# Editing a nanobody against a Bacillus SMI1/KNR4 family protein

The target was an SMI1/KNR4 family protein from Bacillus, possibly a single domain of it.

Target sequence: MLVEDMILNYFRKYQDEDSVIYGTLTDEEVSYIERELNVKLPDSYKWYIKQFGTGGILGIWIEGGSPGEIEESTVIETTRTFQEQGLPDGYVVIVNHGPYLMVLDTNQMKDGECPVLNWSPYEDNTIYAKDHFFEYLLCEIIEGIDSFAE

Starting nanobody (VHH): EVQLVESGGGLVQPGGSLRLSCAASGRISSNSLMGWYRQAPGKGRELVAGIIIVGGLPGYADSVKGRFTISRDNAKNTLYLQMNSLRPEDTAVYYCAFGYDVRGVLGVESFDYWGQGTLVTVSS

A model of the two together, with the target as the first chain:
């Protein structure tokens, strides 16, 4: 896919010694994450964690899989932690910013994709962020390039 | 209110090369996306190449990767598609597209503006 090719090109250019990338996952490891969270994940996010596991470039940290230690996957541990704090069923935590989280709302799955929302345990409302994980990821990459180029 | 004007289409033999141009006018931001899509007879629309203004890194469809090169001249606000090693299956109307944001990478429907198209015919 064109968008996957674009993301790979950004990773190839911007990956450096400060980047944390856990590594590739198998299909079985991705399926394990889906079963443990009791969700169907969007195809875009599954592609991402299959390529990179957990982490990213440009200071981006996407919660995901831990290859070879799949029970210890960061997305599982983080999602479960926030379920104890009122995270709705079907939300999957992919970024922890501290005061708020970026989550996949798998209750709104359409054509293998779902939105990314801004959720906080401290606020009464959820804020829409992006319709698609790849849209979210590319925006984060663009913002990271602008920040590091300054 | 972006206007797009394509040029450079024509008839070319298999194995040949062609360069498409798309002159853009209007407000363009660093978060904008430009791209080329094509529609061949009897086929759906295919996004073949795209580039985000920030960072200037392209993405390509598998069908054209290694043969086509997208580039942008920021000073002229012009997008190019260099098409090499052309094949009969590359025959299509080629459209330039512009999006205010990156959603166009998800599908041709997500672009905000389109050119009128330029015909490329690859025929032996």
């Amino acid at each position: 896919m064109l968008v996957e090719d674009m993301i790979l090109n950004y990773f190839r250019k911007y990956q450096d010694e400060d980047s944390v990338i856990y590594g590739t996952l198998t299909d079985e490891e991705v399926s394990y994450i889906e079963r443990e969270l009791n969700v169907k994940l969007p195809d875009s996010y599954k592609w991402y964690i299959k390529q990179f596991g957990t982490g990213g470039i440009l200071g981006i940290w996407i919660e995901g899989g831990s290859p070879g230690e799949i029970e210890e996957s960061t997305v599982i541990e983080t999602t479960r932690t926030f379920q104890e704090q009122g995270l709705p069923d079907g939300y999957v935590v992919i970024v922890n910013h501290g005061p708020y989280l970026m989550v996949l709302d798998t209750n709104q799955m359409k054509d293998g994709e779902c939105p990314v929302l801004n959720w906080s345990p401290y606020e009464d409302n959820t804020i829409y962020a992006k319709d698609h994980f790849f849209e979210y990821l590319l925006c984060e990459i663009i913002e990271g390039i602008d920040s590091f180029a300054e | 209110e972006v206007q797009l004007v394509e040029s450079g289409g024509g008839l070319v033999q298999p194995g040949g090369s062609l360069r498409l141009s798309c002159a853009a006018s209007g407000r363009i931001s660093s978060n904008s996306l430009m791209g080329w899509y094509r529609q061949a007879p009897g086929k759906g629309r295919e996004l073949v190449a795209g580039i985000i203004i920030v960072g200037g890194l392209p993405g390509y469809a598998d069908s054209v990767k290694g043969r086509f090169t997208i580039s942008r001249d920021n000073a002229k606000n012009t997008l190019y598609l260099q098409m090499n090693s052309l094949r009969p299956e590359d025959t299509a109307v080629y459209y330039c597209a512009f999006g205010y944001d990156v959603r166009g990478v998800l599908g041709v429907e997500s672009f905000d503006y389109w050119g009128q198209g330029t015909l490329v015919t690859v025929s032996s």

The site was mostly helical and brought together two stretches of the target, M1 to Y14 and D131 to E150. It offered hydrophobic side chains such as L2, M6, L138 and I142, along with the acids D5, D131, E135 and D146. The starting nanobody met it with CDR2, CDR3 and a few framework residues.

Numbering is sequential along each chain and follows no antibody scheme. Each design was made from the best one so far, called the parent. All structures and binding effects here are computed estimates that only experiments could confirm.

## Design 1: V to A at position 102

Changing V to A at position 102, in CDR3, made predicted affinity much lower. V102 had packed against target E135 and L138, whereas alanine only grazed I142. Losing two methyl groups probably left this patch underfilled, despite new contacts from binder L57 and L106.

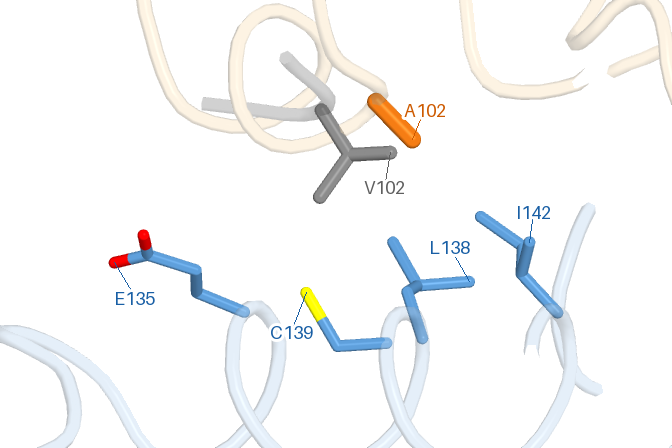
V to A at position 102, with the old side chain in gray, the new one in orange and target E135, L138, C139 and I142 in blue. Each close-up shows one of several predicted models, with close polar atoms joined by dashes; a bond that most other predictions lack is treated as absent in the text.

## Design 2: L to N at position 57, R to Y at position 103

Pairing L to N at position 57 with R to Y at position 103 gave far lower predicted affinity. In the parent, CDR2's L57 lay against target Y10 and K13, and CDR3's R103 against E135. The variant could not be placed reliably on the target, and neither edit could be blamed alone.

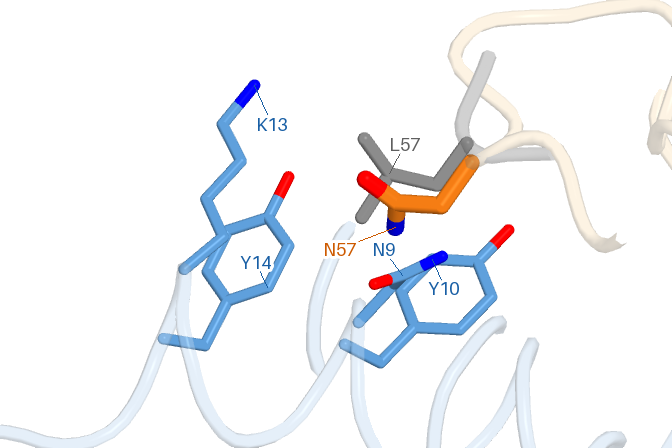
L to N at position 57, laid onto the parent's pose near target N9, Y10, K13 and Y14.

## Design 3: S to E at position 110

Predicted affinity was higher with S to E at position 110, and this design became the parent. Neither residue at this CDR3 position kept a stable contact with the target, so the contacts did not explain the gain.

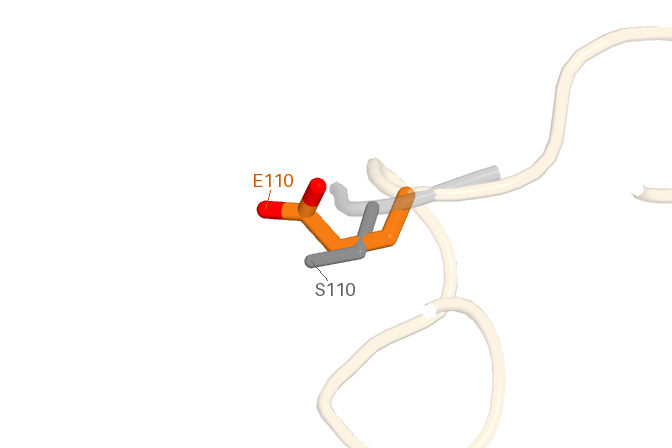
S to E at position 110, with no target residue close enough to draw.

## Design 4: G to A at position 104

The edit G to A at position 104 lowered predicted affinity. Neither residue engaged the target steadily, but the binder's neighbouring V105 lost its packing with target V3 and L138, and binder D101 came near the like charge of target E135. Glycine may have allowed a CDR3 shape that alanine disfavored.

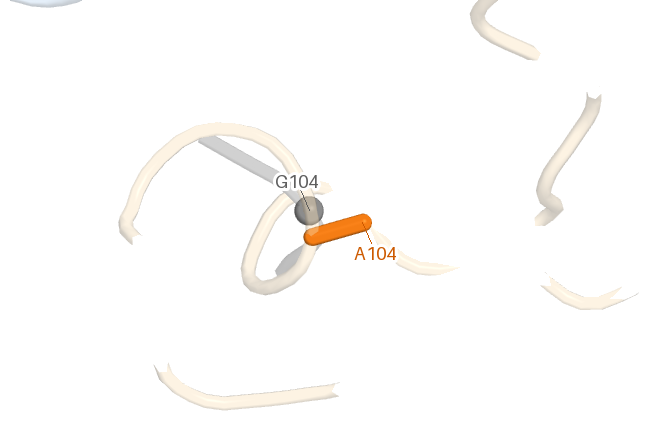
G to A at position 104, with no target residue within drawing range.

## Design 5: G to F at position 59, V to S at position 105

With G to F at position 59 and V to S at position 105, predicted affinity fell sharply, and no dependable binding pose emerged. CDR2's G59 had brushed target L2, D5 and M6, while CDR3's V105 had packed against V3 and L138. Crowding by the ring, loss of hydrophobic contact, or both could have been responsible.

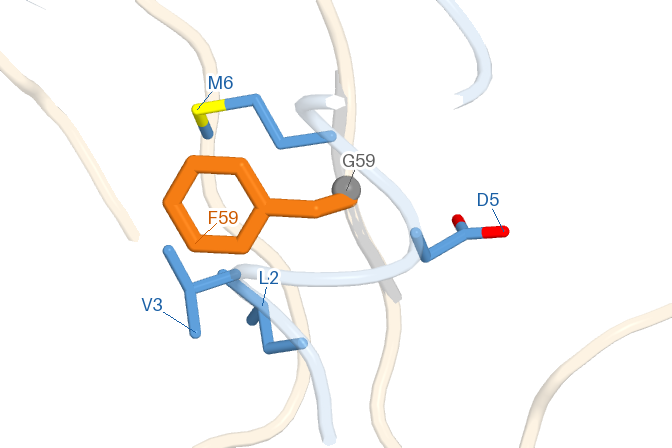
G to F at position 59, overlaid on the parent's pose beside target L2, V3, D5 and M6.

## Design 6: P to T at position 58

Changing P to T at position 58, in CDR2, raised predicted affinity, and the edit was carried forward. The backbone hydrogen bond to target N9 remained. Binder G55 gained a backbone hydrogen bond to target K13, binder L57 traded K13 for M6, and binder I52 lost L138. Removing proline's constraint may have let the loop settle more favorably.

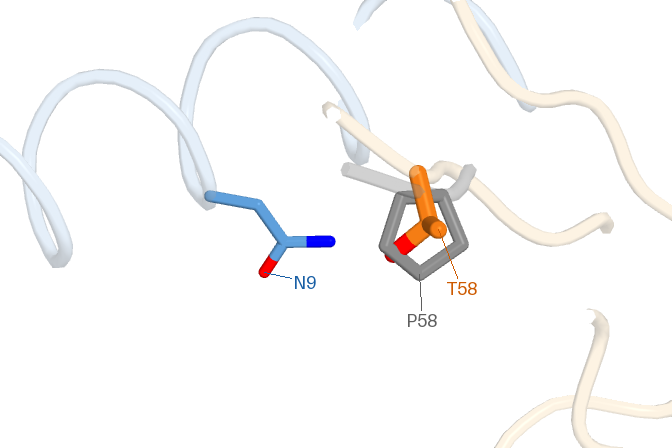
P to T at position 58, next to target N9.

## Design 7: I to Y at position 52

Predicted affinity was far lower after I to Y at position 52. This CDR2 isoleucine had rested on target M6 and I142, bridging both stretches of the site. With tyrosine, the nanobody's placement became uncertain, perhaps because the larger, polar-tipped ring did not fit that hydrophobic space.

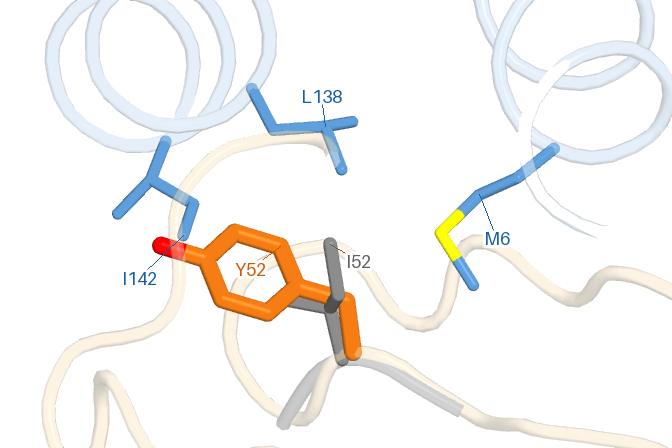
I to Y at position 52, laid onto the parent's pose with target M6, L138 and I142.

## Design 8: G to V at position 55

The edit G to V at position 55 left predicted affinity about the same, and the parent was kept. This CDR2 position exchanged its backbone hydrogen bond to target K13 for packing against I142 and I145. Binder V54 lost target I142, while binder V102 gained E135. The gains and losses plausibly cancelled.

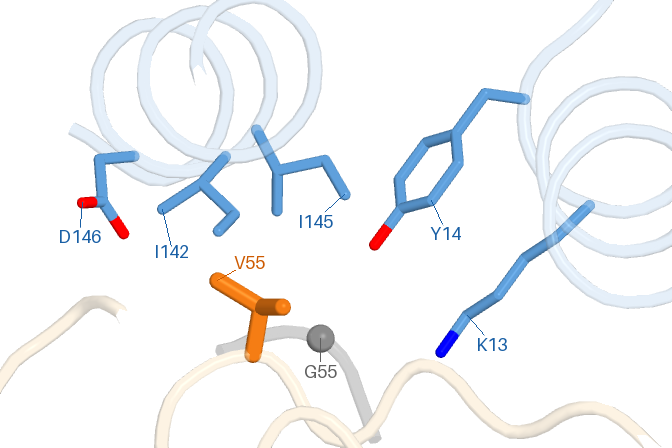
G to V at position 55, near target K13, Y14, I142, I145 and D146.

## Design 9: L to R at position 106

Much lower predicted affinity followed L to R at position 106, in CDR3. Leucine had leaned on target H132. Arginine kept that contact and formed salt bridges with target D131 and E135, but binder R103 lost its bridges to the same acids, and framework L47 lost target L2. The new charge seemed to compete with an existing one for its partners.

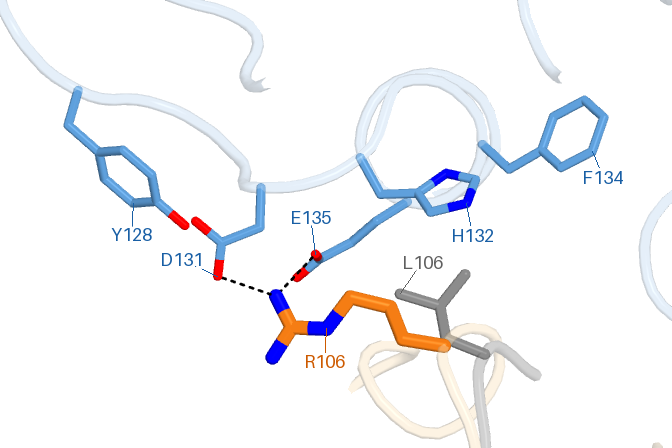
L to R at position 106, among target D131, H132, F134 and E135.

## Design 10: V to A at position 54, T to P at position 58

Together, V to A at position 54 and T to P at position 58 lowered predicted affinity. V54 had packed against target I142 and D146, whereas alanine made a backbone hydrogen bond to Y10. Proline kept the bond to target N9, but the CDR2 contact shifts of design 6 were reversed. That reversal probably contributed, leaving alanine's own effect unresolved.

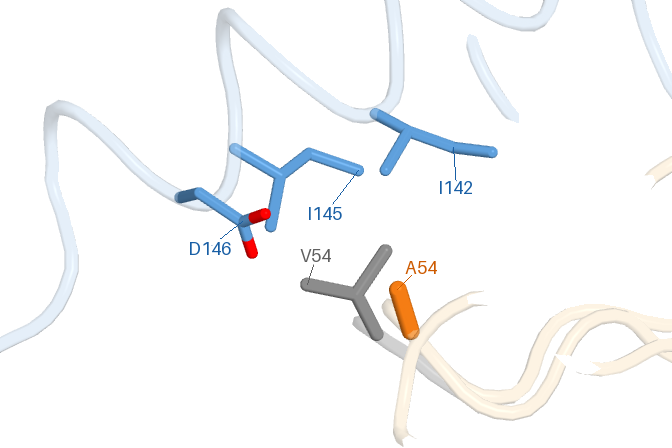
V to A at position 54, facing target I142, I145 and D146.

## Design 11: L to T at position 106

Predicted affinity was lower with L to T at position 106. The contact moved from target H132 to F134 and E135. Binder V102 and V108 picked up contacts, but binder V105 lost target L138. The shorter, more polar residue may have rearranged CDR3 at the expense of hydrophobic packing.

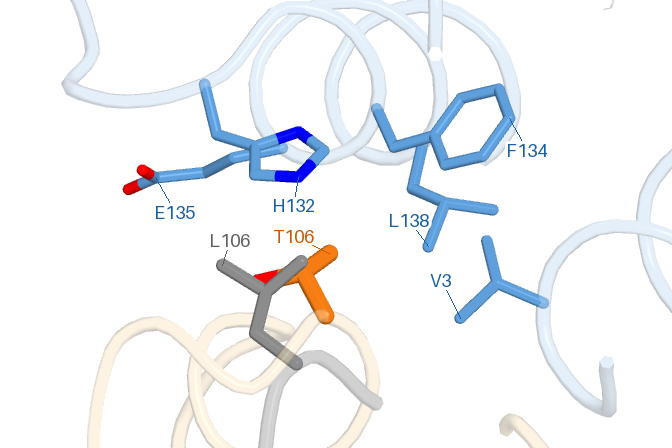
L to T at position 106, with target V3, H132, F134, E135 and L138.

## Design 12: N to G at position 31, L to R at position 57

Combining N to G at position 31 with L to R at position 57 greatly lowered predicted affinity and left the pose unresolved. CDR1's N31 had only skimmed target I142, while binder L57 had packed against M6, N9 and Y10. A charge may have suited that partly hydrophobic patch poorly, though the edits were not tested separately.

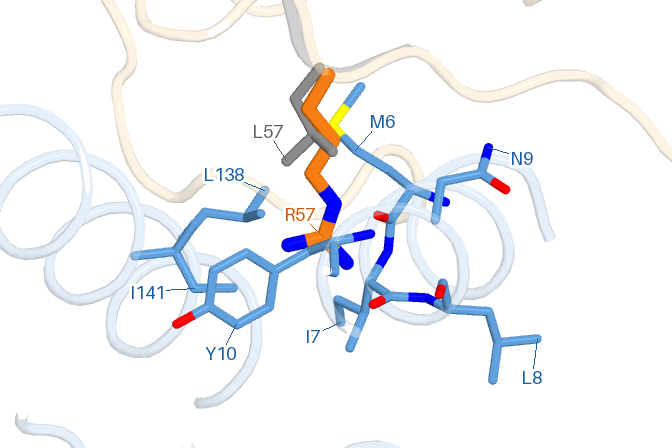
L to R at position 57, overlaid on the parent's pose near target M6, N9, Y10 and L138.

## Design 13: G to S at position 59

The edit G to S at position 59 made predicted affinity far lower. Glycine had lightly touched target L2, D5, M6 and N9, and serine yielded no trustworthy pose. CDR2 probably ran too close to the helix to admit even a small side chain, which would also fit design 5.

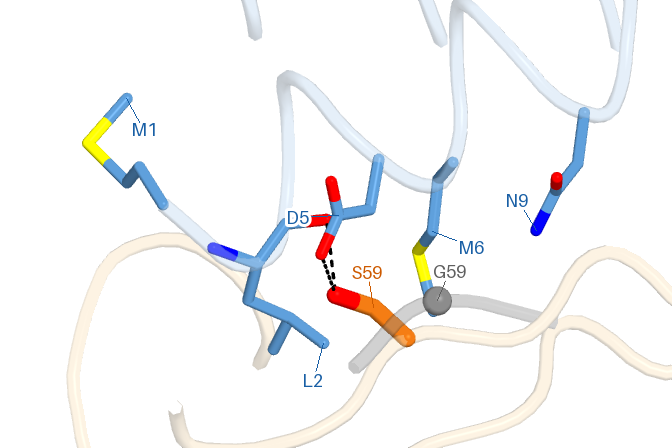
G to S at position 59, beside target M1, L2, D5, M6 and N9.

## Design 14: G to Y at position 55

Predicted affinity dropped steeply with G to Y at position 55. Tyrosine packed against target I142, I145 and D146 and hydrogen-bonded to D146, but the backbone bond to K13 disappeared and binder V54 lost I142. Valine had incurred the same losses without penalty, so the contacts alone did not explain the drop. The ring's bulk may have strained the loop.

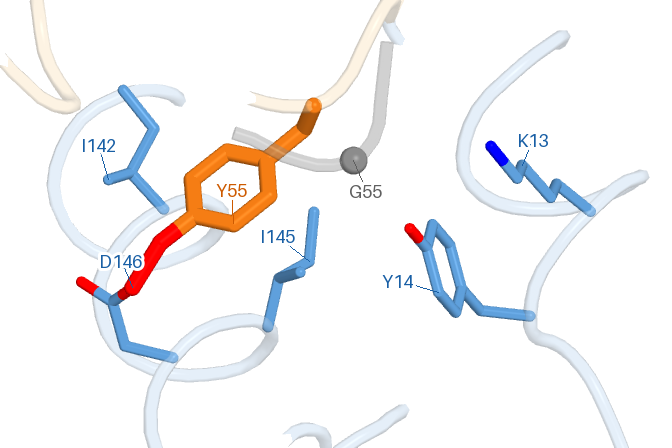
G to Y at position 55, near target K13, Y14, I142, I145 and D146.

## Design 15: S to R at position 30, N to S at position 31

The pair S to R at position 30 and N to S at position 31 gave higher predicted affinity and was carried forward. In CDR1, S30 had made no lasting contact, whereas R30 formed a salt bridge with target D146. S31 packed against target I142, which N31 had only grazed. Both the charge pairing and the closer fit could have helped, and neither was isolated.

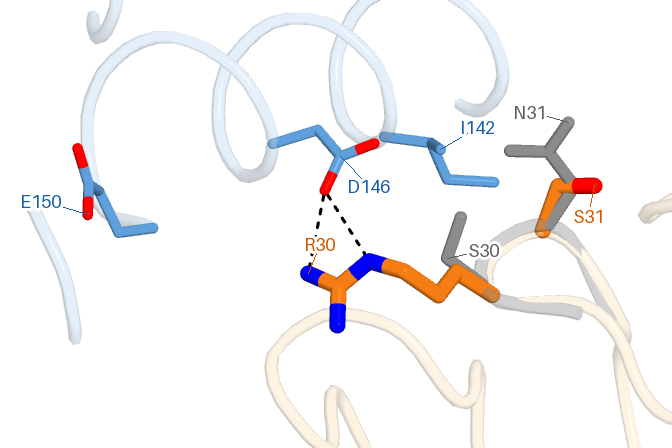
S to R at position 30 and N to S at position 31, with target I142, D146 and E150.

## Design 16: R to L at position 103

Changing R to L at position 103 left predicted affinity much lower. Leucine still packed against target E135 but could not replace arginine's salt bridges to D131 and E135. Positive charge therefore appeared to be this CDR3 residue's main contribution.

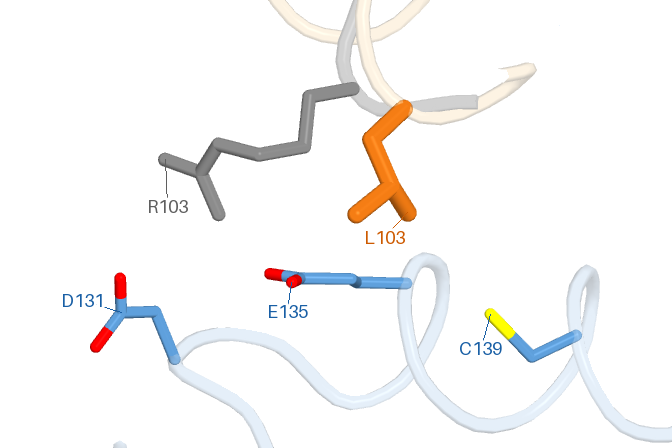
R to L at position 103, facing target D131, E135 and C139.

## Design 17: G to F at position 50

Far lower predicted affinity came with G to F at position 50, in CDR2. Glycine had sat just within reach of target L2 and M6, and the variant had no well-defined placement. The ring probably needed more room than the interface offered.

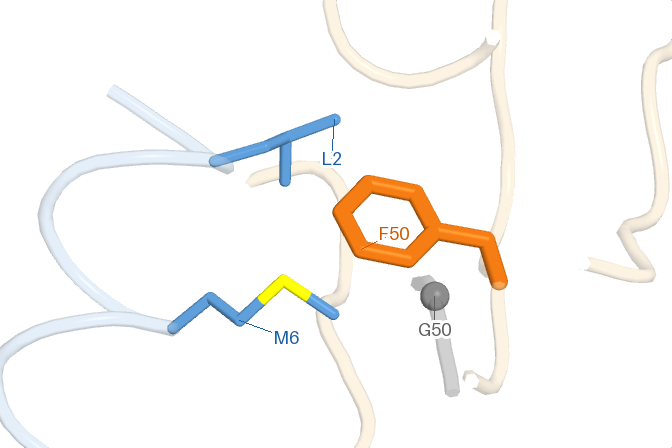
G to F at position 50, laid onto the parent's pose beside target L2 and M6.

## The final design

Design 15 was the best overall: EVQLVESGGGLVQPGGSLRLSCAASGRISRSSLMGWYRQAPGKGRELVAGIIIVGGLTGYADSVKGRFTISRDNAKNTLYLQMNSLRPEDTAVYYCAFGYDVRGVLGVEEFDYWGQGTLVTVSS

It carried S to R at position 30, N to S at position 31, P to T at position 58 and S to E at position 110. Its predicted affinity was much higher than the starting nanobody's, and its interface was modelled with confidence, although binder D101 lay near the like-charged target E135.

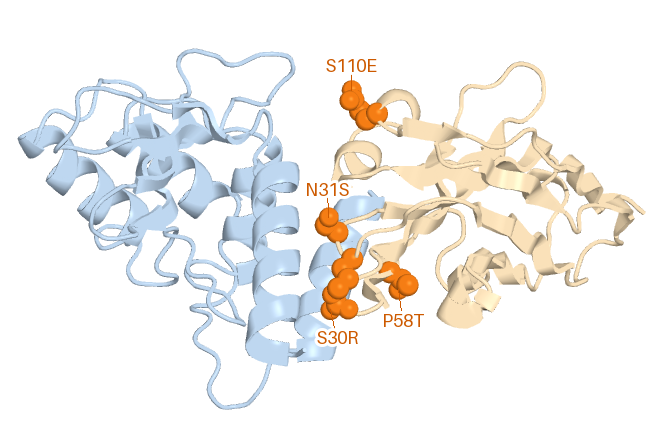
The whole final complex, with the target in pale blue, the binder in pale orange and side chains that differ from the start as orange spheres.

## What this target wants from a binder

The predictions favored medium-sized aliphatic side chains over the target's hydrophobic surface. Single edits supported binder I52 against target M6 and I142, V102 against L138, and L106 against H132. Binder V54, L57 and V105 extended this packing but were edited only in pairs.

The target's acids were best met by binder R103 at D131 and E135, with K65 at D5 and R30 at D146 also forming modelled salt bridges. R30 was favored together with S31. Backbone hydrogen bonds from binder G55, T58 and Y60 ran along target K13, N9 and D5. Threonine was preferred to proline at position 58, and glutamate was preferred at 110 for no evident reason.

The predictions argued for keeping glycine at binder positions 50, 59 and 104, and against tyrosine at 52 or 55, a smaller residue at 102, loss of charge at 103, or a competing arginine at 106. New contacts often failed to raise predicted affinity when they displaced those of a neighbour.